The target is a DUF6475 domain-containing protein from Sphaerotilaceae: MQPDEYPKFLEVLTGVHDFYGKDMSDFAASLWIEAMKAFELQQVTKALTGHLMDADRGQFMPKPADIVRQLQGTQTDRALVAWGKVSAAIGQVGAYSDVVFDDPLIHLCVVDAGGWPKVCRTTYEEQSYLQHRFCEAYRAYARRGECGEYPGRLTGAGSGRDDFAKRGMLPPPPVLVGDKDLARLVLSGGTVARLAATVAVLTLPDLRPASNDPQQPGRAA

The starting design is a 63-residue minibinder: SNLKGMSPKERKKELAKRKQIRKLIKFWTKIAEIFKGEDGSEKDKETYRYALNKIQELKDYLA

Modelled complex:
Amino acid sequence: MQPDEYPKFLEVLTGVHDFYGKDMSDFAASLWIEAMKAFELQQVTKALTGHLMDADRGQFMPKPADIVRQLQGTQTDRALVAWGKVSAAIGQVGAYSDVVFDDPLIHLCVVDAGGWPKVCRTTYEEQSYLQHRFCEAYRAYARRGECGEYPGRLTGAGSGRDDFAKRGMLPPPPVLVGDKDLARLVLSGGTVARLAATVAVLTLPDLRPASNDPQQPGRAA
Amino acid sequence: SNLKGMSPKERKKELAKRKQIRKLIKFWTKIAEIFKGEDGSEKDKETYRYALNKIQELKDYLA
């Protein structure tokens, strides 16, 4: 949450206190800001409103720790879902084809692991270790709130990328994994050849500019 | 709102639920006001639309 968003956050929080018939002290407001500043305003607002709508927990004023646990649990689930997509694609696509996932953070995590062909060569004995490292990396990227530059496609063992560029041709279409429309957005939003040259262009938080995908949890929120 | 045919216990529960729904409408109206703005970000506009949708769902229950 950026400091210029704190006034909106405090107004939301005041609305929550008003709902429960409570006043918010300056000290309580400071504790809330300190606890929530690591998270995006939209995620915090969704967590607070979700608490109020919960049939059981919504009876009681939330504490900052209740919302932190909810937000941290959501990030853990995203990492496991992302790993599930990678694990399935290892078996279904294999190392030969280029791949594009519906989440650019997956691309960063696969690059960190040494690229798509190397990830596909993971033995049964190595799988638990790779899963652990992947999920750690994914959570670290998700907590930063920025994707930054990322490769638009993960190169397979059969792709001669330089050969296509030399002939003025586009590379062969990659295999799309997950939501096809989101994967196409990830492909178009990523770098093609020179990662260092395209730092500012490639942010996922710029919305999903091509579609409002109904398969995204909570209306792509 | 149709309270006919309810037992006194069921009617008491329904009235309490409707009271909470009116409080939720007031809350979501505040959220809409906070994120309403022509110069707001796309994230703010999404939150505004979501709040309007929740208000309509709650009003539909009371109808």
């Amino acid at each position: 949450m950026q400091p210029d968003e704190y006034p909106k956050f405090l107004e939301v929080l005041t609305g929550v206190h008003d709902f429960y018939g409570k006043d918010m002290s300056d000290f309580a407001a400071s504790l809330w800001i300190e606890a929530m500043k690591a998270f995006e305003l939209q995620q915090v607002t969704k967590a607070l409103t979700g608490h109020l709508m919960d049939a059981d927990r919504g009876q009681f004023m939330p504490k900052p720790a209740d919302i932190v646990r909810q937000l941290q649990g959501t990030q853990t689930d995203r990492a496991l879902v992302a790993w599930g997509k990678v694990s399935a694609a290892i078996g279904q696509v294999g190392a030969y084809s280029d791949v594009v996932f519906d989440d650019p953070l997956i691309h960063l995590c696969v690059v960190d692991a040494g690229g798509w062909p190397k990830v596909c060569r993971t033995t049964y004995e190595e799988q638990s270790y790779l899963q652990h490292r992947f999920c750690e990396a994914y959570r670290a990227y998700a907590r930063r709130g920025e994707c930054g530059e990322y490769p638009g496609r993960l190169t397979g063992a059969g792709s001669g990328r330089d050969d296509f560029a030399k002939r003025g041709m586009l590379p062969p279409p990659p295999v799309l994994v997950g939501d096809k429309d989101l994967a196409r957005l990830v492909l178009s939003g990523g770098t093609v050849a020179r990662l260092a040259a395209t730092v500012a262009v490639l942010t996922l938080p710029d919305l999903r500019p091509a579609s409002n995908d109904p398969q995204q949890p909570g209306r792509a929120a | 709102s149709n309270l006919k045919g309810m037992s006194p216990k069921e009617r008491k529960k329904e009235l309490a639920k409707r009271k909470q729904i009116r409080k939720l409408i007031k809350f979501w109206t505040k959220i809409a006001e906070i994120f309403k703005g022509e110069d707001g970000s796309e994230k703010d506009k999404e939150t505004y639309r979501y709040a309007l949708n929740k208000i309509q769902e709650l009003k539909d229950y009371l109808a």

The site is mostly helical. Target residues V12, G15, V16, F19, L41, T45, T49, L52 and M53 form a largely nonpolar surface, with polar residues such as E5, K8, E11, Q42 and D54 around it. The binder lays K23, L24, F27, W28, I31, I34 and F35 of its first helix against this surface, while its second helix contributes K43 and D44.

All structures and binding effects described here are predictions, not measurements. Each variant is made from, and compared with, the parent sequence, meaning the best design up to that point.

Q: My colleague expects K23L+K43Y to bind more poorly than the parent sequence. Is that the prediction?

A: Yes, predicted binding is weaker, and the edits are dropped. Leucine at binder position 23 still rests against target F19 but cannot donate the lysine's hydrogen bond to that residue's backbone. Tyrosine at 43 stays against target Q42, without the backbone hydrogen bond to it or the salt bridge to target E40. Either edit could be responsible.

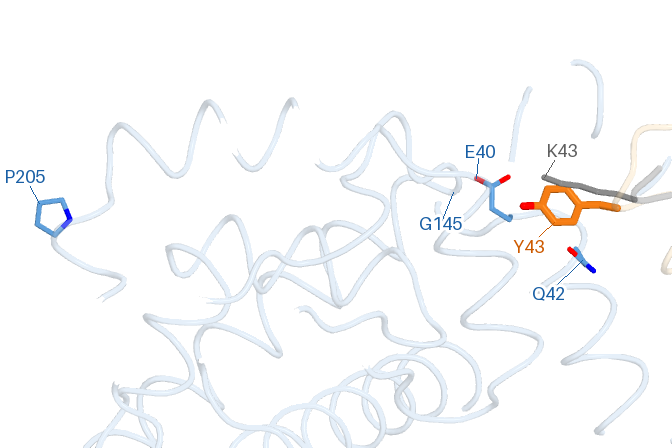
K43Y near target E40 and Q42, with the old side chain in gray, the new one in orange and target residues in blue. These views use one predicted model apiece and draw its polar contacts as dashes; the description keeps to bonds found in a majority of the models.

Q: Is the N2S variant predicted to be worse at binding than the parent sequence?

A: No, it is computed to be about equivalent, and the parent sequence stays. Binder position 2 lies in a loop where neither asparagine nor serine makes lasting contact with the target.

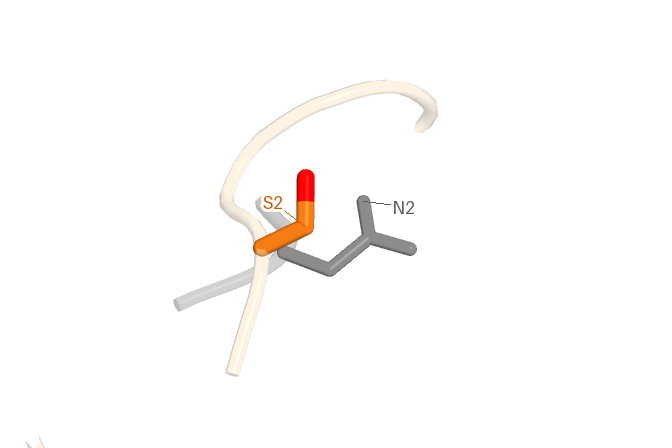
N2S, with no target residue close enough to draw.

Q: Is it true that K23E+E46K leaves predicted binding unaffected?

A: No, predicted binding drops, so neither edit is kept. Glutamate at binder position 23 still touches target F19, but a carboxylate cannot replace lysine as a hydrogen-bond donor to the backbone. Position 46, in the binder's second helix, has no stable target contact before or after. That makes K23E the likelier cause, although the pair does not isolate it.

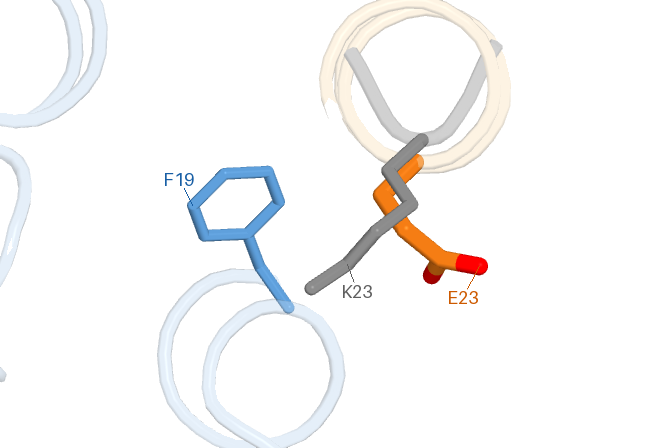
K23E beside target F19.

Q: Does W28F+K43S leave the computed affinity unchanged?

A: No, computed affinity increases, and this variant becomes the parent sequence. The smaller ring at binder position 28 keeps the contacts with target T49 and M53. Serine at 43 still touches target Q42, though the backbone hydrogen bond and the salt bridge to target E40 are gone. Elsewhere, binder L24 reaches target L52 and binder K54 reaches target M53. Less bulk may let the helices settle more closely, but neither edit can take the credit alone.

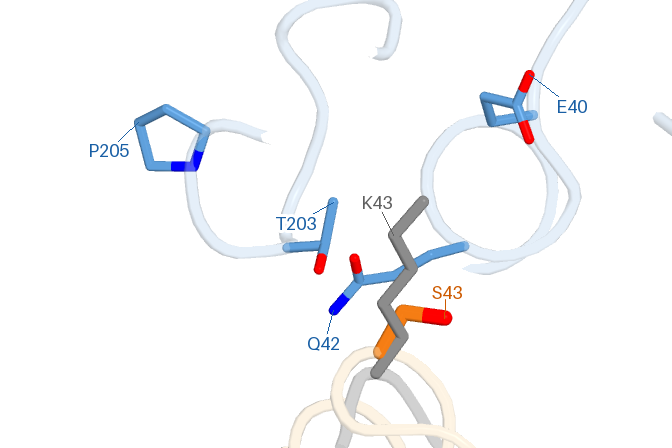
K43S near target E40 and Q42.

Q: Is K23Y+F35H predicted to bind more poorly than the parent sequence, as my colleague thinks?

A: Yes, predicted binding is far weaker, and the variant is discarded. In the parent sequence, binder K23 hydrogen-bonds to the backbone of target F19, and binder F35 nestles among target K8, V12 and L41. The variant cannot be placed reliably on the target, so its contacts are unknown. Losing the lysine while putting a smaller, more polar ring at 35 plausibly loosens two separate anchors of the first helix.

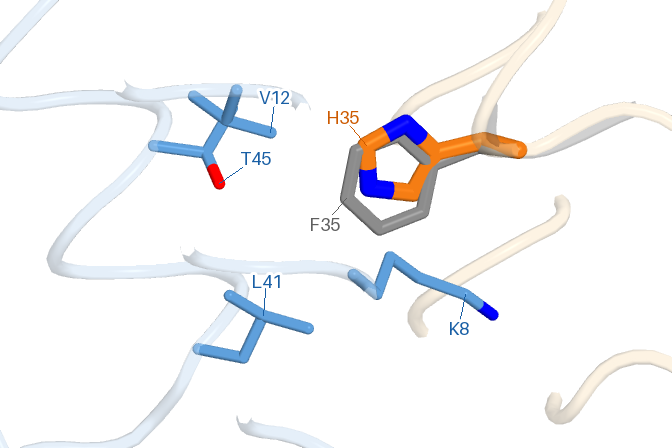
F35H with target K8, V12, L41 and T45.

Q: Is the K23F variant worse at binding in the model than the parent sequence?

A: Yes, modelled binding is worse, so lysine stays. Phenylalanine keeps contact with target F19 but forfeits the hydrogen bond to its backbone, and binder L24 loses touch with target M53. This single edit suggests that packing alone is not enough at position 23, in line with the variants carrying leucine and glutamate there.

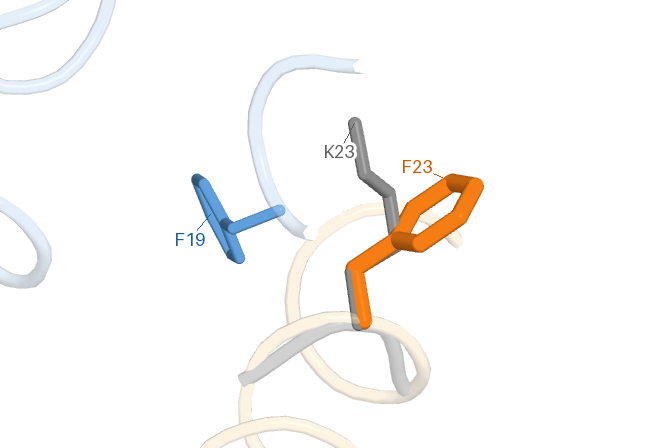
K23F beside target F19.

Q: Would F35Y leave predicted binding unaffected?

A: No, predicted binding falls, and phenylalanine is retained. The tyrosine still meets target K8 and L41 and adds a hydrogen bond to target T45, but it loses target V12. Binder K54 also parts from target M53. The new bond apparently does not repay the lost packing and the cost of bringing a hydroxyl into a mostly nonpolar spot.

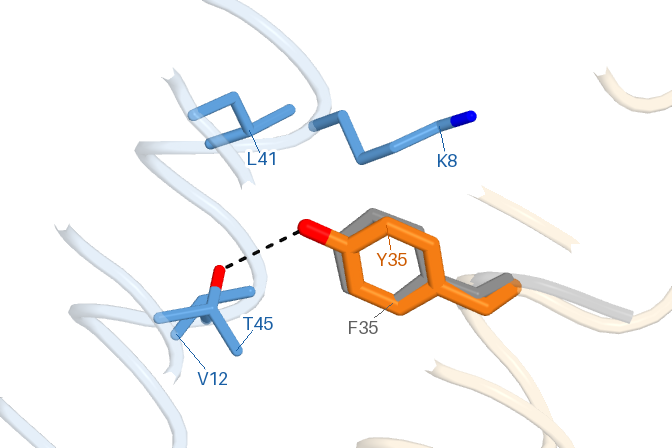
F35Y with target K8, V12, L41 and T45.

Q: Does Q20R leave the expected affinity as it is?

A: No, expected affinity rises, and Q20R enters the parent sequence. Glutamine at this first-helix position only grazes target F19 and G58. Arginine lies against both and hydrogen-bonds to the backbone of target L52, D54 and G58. Its length and multiple donors seem well suited to a place where a target helix gives way to a loop, which typically leaves carbonyls available. The gain comes even though binder K54 loses contact with target M53.

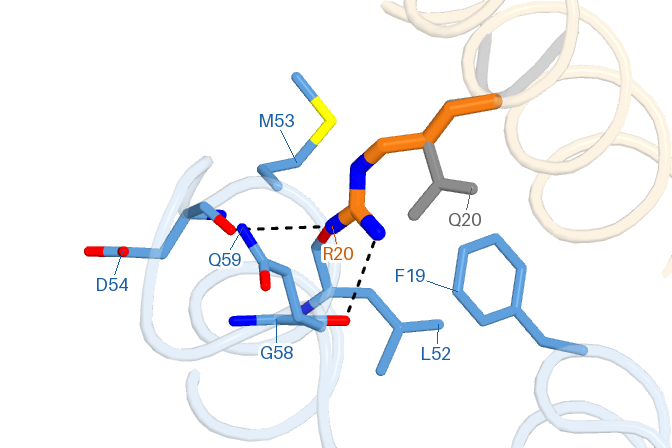
Q20R with target F19, L52, M53, D54 and G58.

Q: My colleague thinks N2S+S43D binds more poorly than the parent sequence. Does the prediction agree?

A: No, predicted binding is comparable, and the parent sequence stands. Binder position 2 still has no settled contact, and aspartate at 43 leans on target Q42 much as serine does.

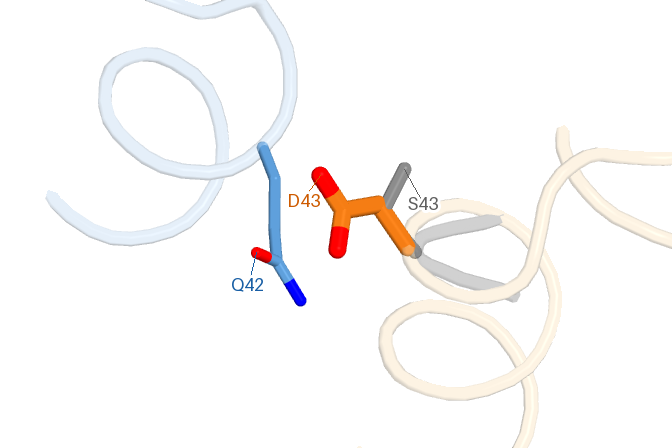
S43D beside target Q42.

Q: Is the R20Y+S43K variant computed to be worse at binding than the parent sequence?

A: Yes, computed binding is worse, and both edits are set aside. Tyrosine at binder position 20 keeps contact with target F19 and hydrogen bonds to the backbone of target L52 and G58, but loses the bond to D54 and the packing against G58. Lysine at 43 only skims target E40 and Q42. Binder Y50 gains a hydrogen bond to target T49, and binder K54 regains target M53. Tyrosine's poorer supply of donors is a plausible cause, though S43K may contribute.

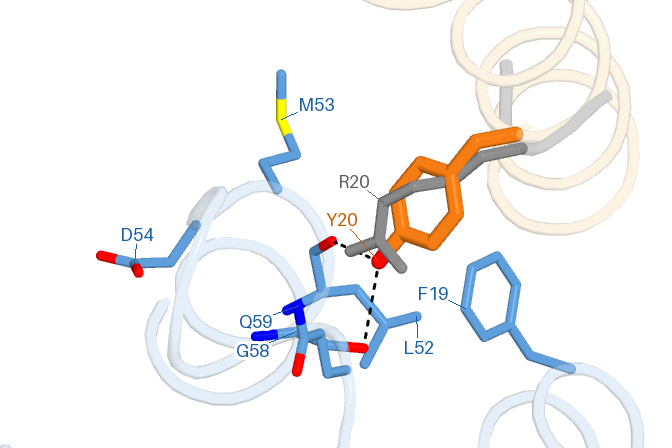
R20Y with target F19, L52, M53, D54 and G58.

Q: Is it true that S43D alone leaves predicted binding unaffected?

A: Yes, predicted binding is essentially unaffected, and serine stays. Aspartate keeps the contact with target Q42 and here adds a backbone hydrogen bond to it, which seems to be worth little.

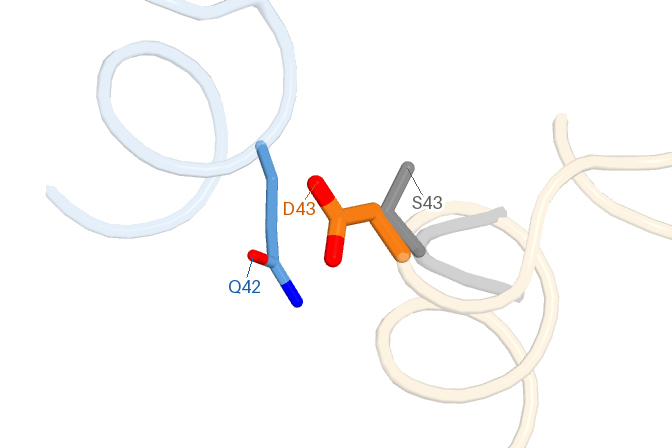
S43D beside target Q42.

Q: Does N2S, made in the present parent sequence, leave the modelled affinity intact?

A: Yes, modelled affinity is about the same, and the edit is not adopted. As before, neither side chain at this binder loop position engages the target consistently.

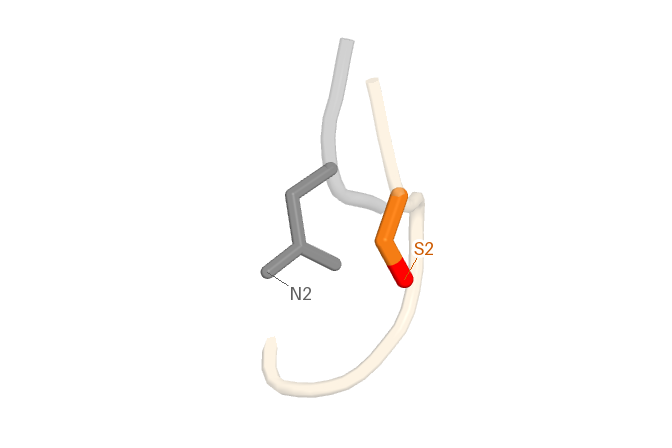
N2S, with no target residue near enough to show.

Q: My colleague suspects that I31P binds more poorly than the parent sequence. Is that what is predicted?

A: Yes, predicted binding weakens, so isoleucine remains. Binder I31 sits against target V12, whereas proline holds no lasting contact. Proline also lacks the amide hydrogen that a helix relies on, so it probably distorts the first helix. New contacts from binder T47, Y50 and L58 to target T45, T49 and M53, respectively, do not make up the difference.

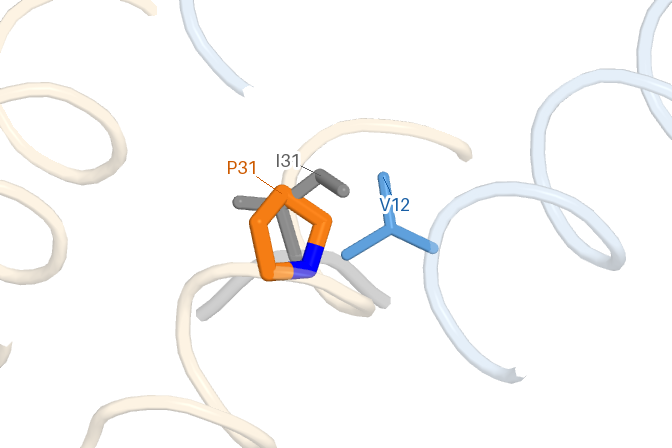
I31P with target V12.

Q: Is the K13A+S43D variant expected to be worse at binding than the parent sequence?

A: No, expected binding is roughly equivalent, and neither edit is carried forward. Binder position 13, in the first helix, has no persistent target contact as lysine or alanine. Aspartate at 43 again preserves the contact with target Q42.

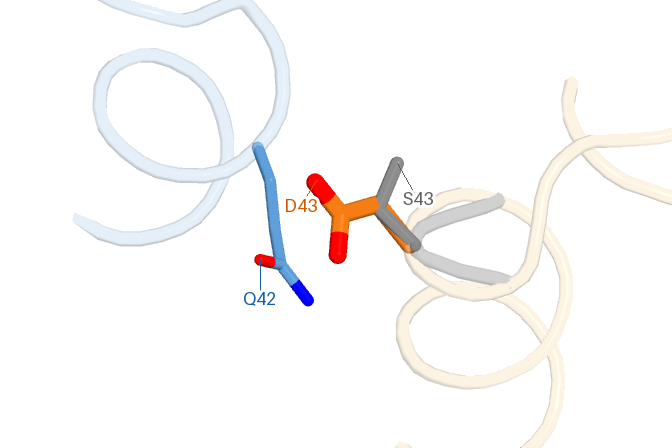
S43D beside target Q42.

Q: Would L24A+D44R leave computed binding unaffected?

A: No, computed binding drops, and the variant is rejected. Binder L24 fits against target F19, L52 and M53, while alanine hardly reaches F19 and M53. At binder position 44, arginine pairs with target E5 and touches target Q42, but it turns the salt bridge with target K8 into a close approach of like charges.

Binder R20 also loses its packing against target G58, and binder K23 and E46 lose their hydrogen bonds to target F19 and Q42, respectively. Both the nonpolar gap and the charge reversal are credible causes, and this variant cannot separate them.

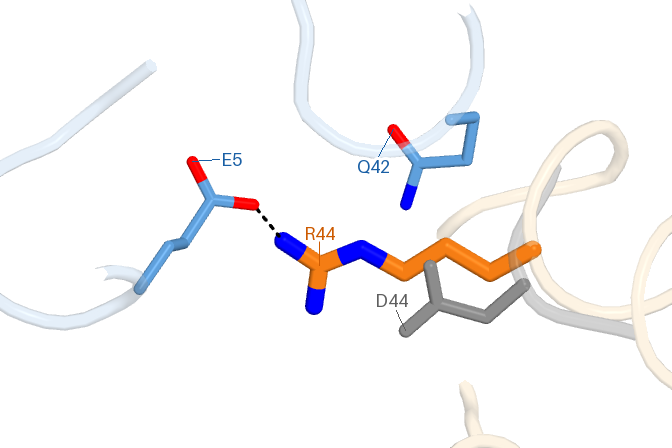
D44R near target E5 and Q42, with the old binder laid onto the new pose.

Q: Does L24F leave the predicted affinity intact?

A: No, predicted affinity declines, and leucine is kept. Phenylalanine meets the same target residues, F19, L52 and M53, and binder Y50 gains contact with target T49. However, binder R20, one helical turn from the edit, loses its packing against target F19 and G58 and its hydrogen bond to the G58 backbone. The larger ring appears to crowd its neighbor.

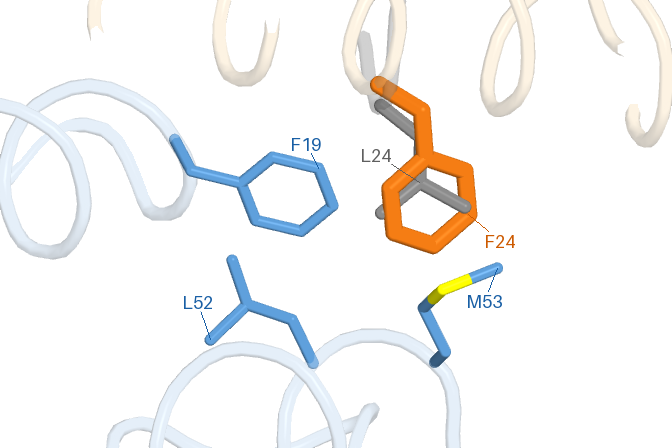
L24F with target F19, L52 and M53.

Q: Is L3M+F28N predicted to bind more poorly than the parent sequence, as my colleague believes? I would value your opinion.

A: No, it is predicted to bind more strongly, and it becomes the parent sequence. Binder loop position 3 has no regular target contact either way. Asparagine at 28 only brushes target T49 and M53, which phenylalanine packs against. Meanwhile, binder I31 and T47 come to rest on target T45, and binder Y50 on target T49. Removing the ring may let both helices approach these threonines, but the edited residues' own contacts do not explain the gain, and neither edit is tested alone.

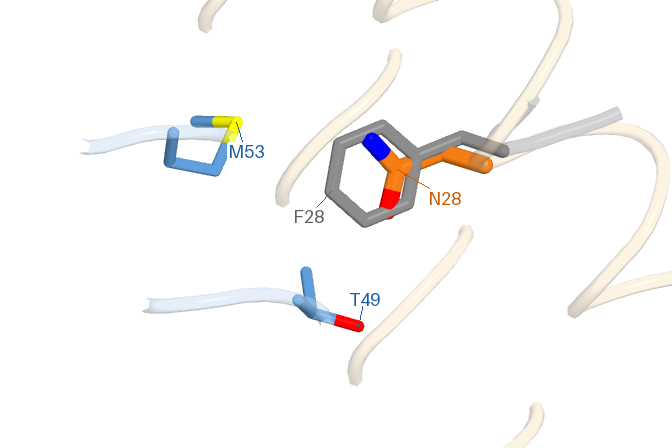
F28N with target T49 and M53.

Q: Is the I31V variant worse at binding in the model than the parent sequence?

A: No, modelled binding is about equivalent, and isoleucine stays. Binder I31 contacts target V12 and T45, while the shorter valine makes only glancing contact with T45. Since this packing can go at little cost, the result with proline more likely reflects harm to the helix than the missing V12 contact.

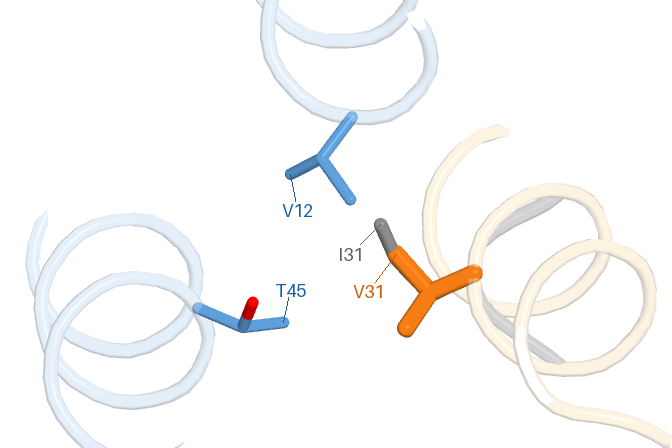
I31V with target V12 and T45.

The best design overall carries L3M+Q20R+W28N+K43S. It is predicted to bind far better than the starting design, and its interface is modelled with confidence.

Its sequence is: SNMKGMSPKERKKELAKRKRIRKLIKFNTKIAEIFKGEDGSESDKETYRYALNKIQELKDYLA

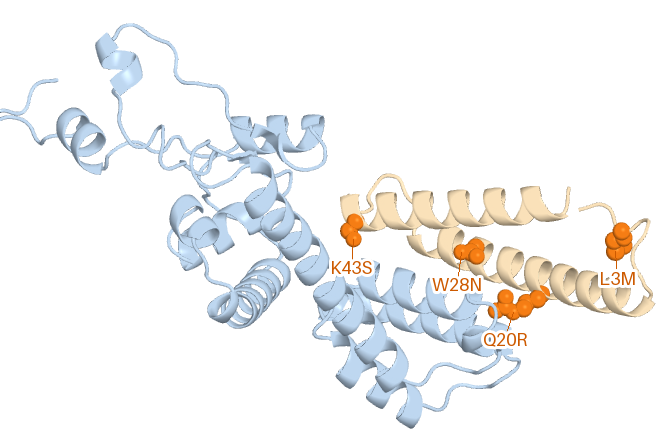
The whole final complex, with the target in pale blue, the binder in pale orange and the side chains that differ from the start as orange spheres.

Against this target, the predictions favor a nonpolar helical face with long hydrogen-bond donors at one end. In the final design, binder R20 bonds to the backbone of target L52 and D54, and binder K23 to that of target F19. Along the face, leucine is favored at binder position 24 and phenylalanine at 35. Binder F27 covers target G15, V16, T49 and L52, and binder I34 covers target K8, E11 and V12, though neither is tested by an edit. Position 31 accepts isoleucine or valine, and position 28 does not need an aromatic ring.

On the binder's second helix, the favored design pairs D44 with target K8, hydrogen-bonds S43 and E46 to target Q42, and rests T47, Y50 and L58 on target T45, T49 and M53. Serine and aspartate serve about equally at binder position 43, and the edits at 2 and 13 make little predicted difference.

The predictions disfavor giving up the binder's lysine at 23, a bulky ring at 24, proline at 31 and a hydroxyl on the ring at 35. On the weaker evidence of paired edits, they also argue against tyrosine at 20, alanine at 24, histidine at 35 and a positive charge at 44 beside target K8.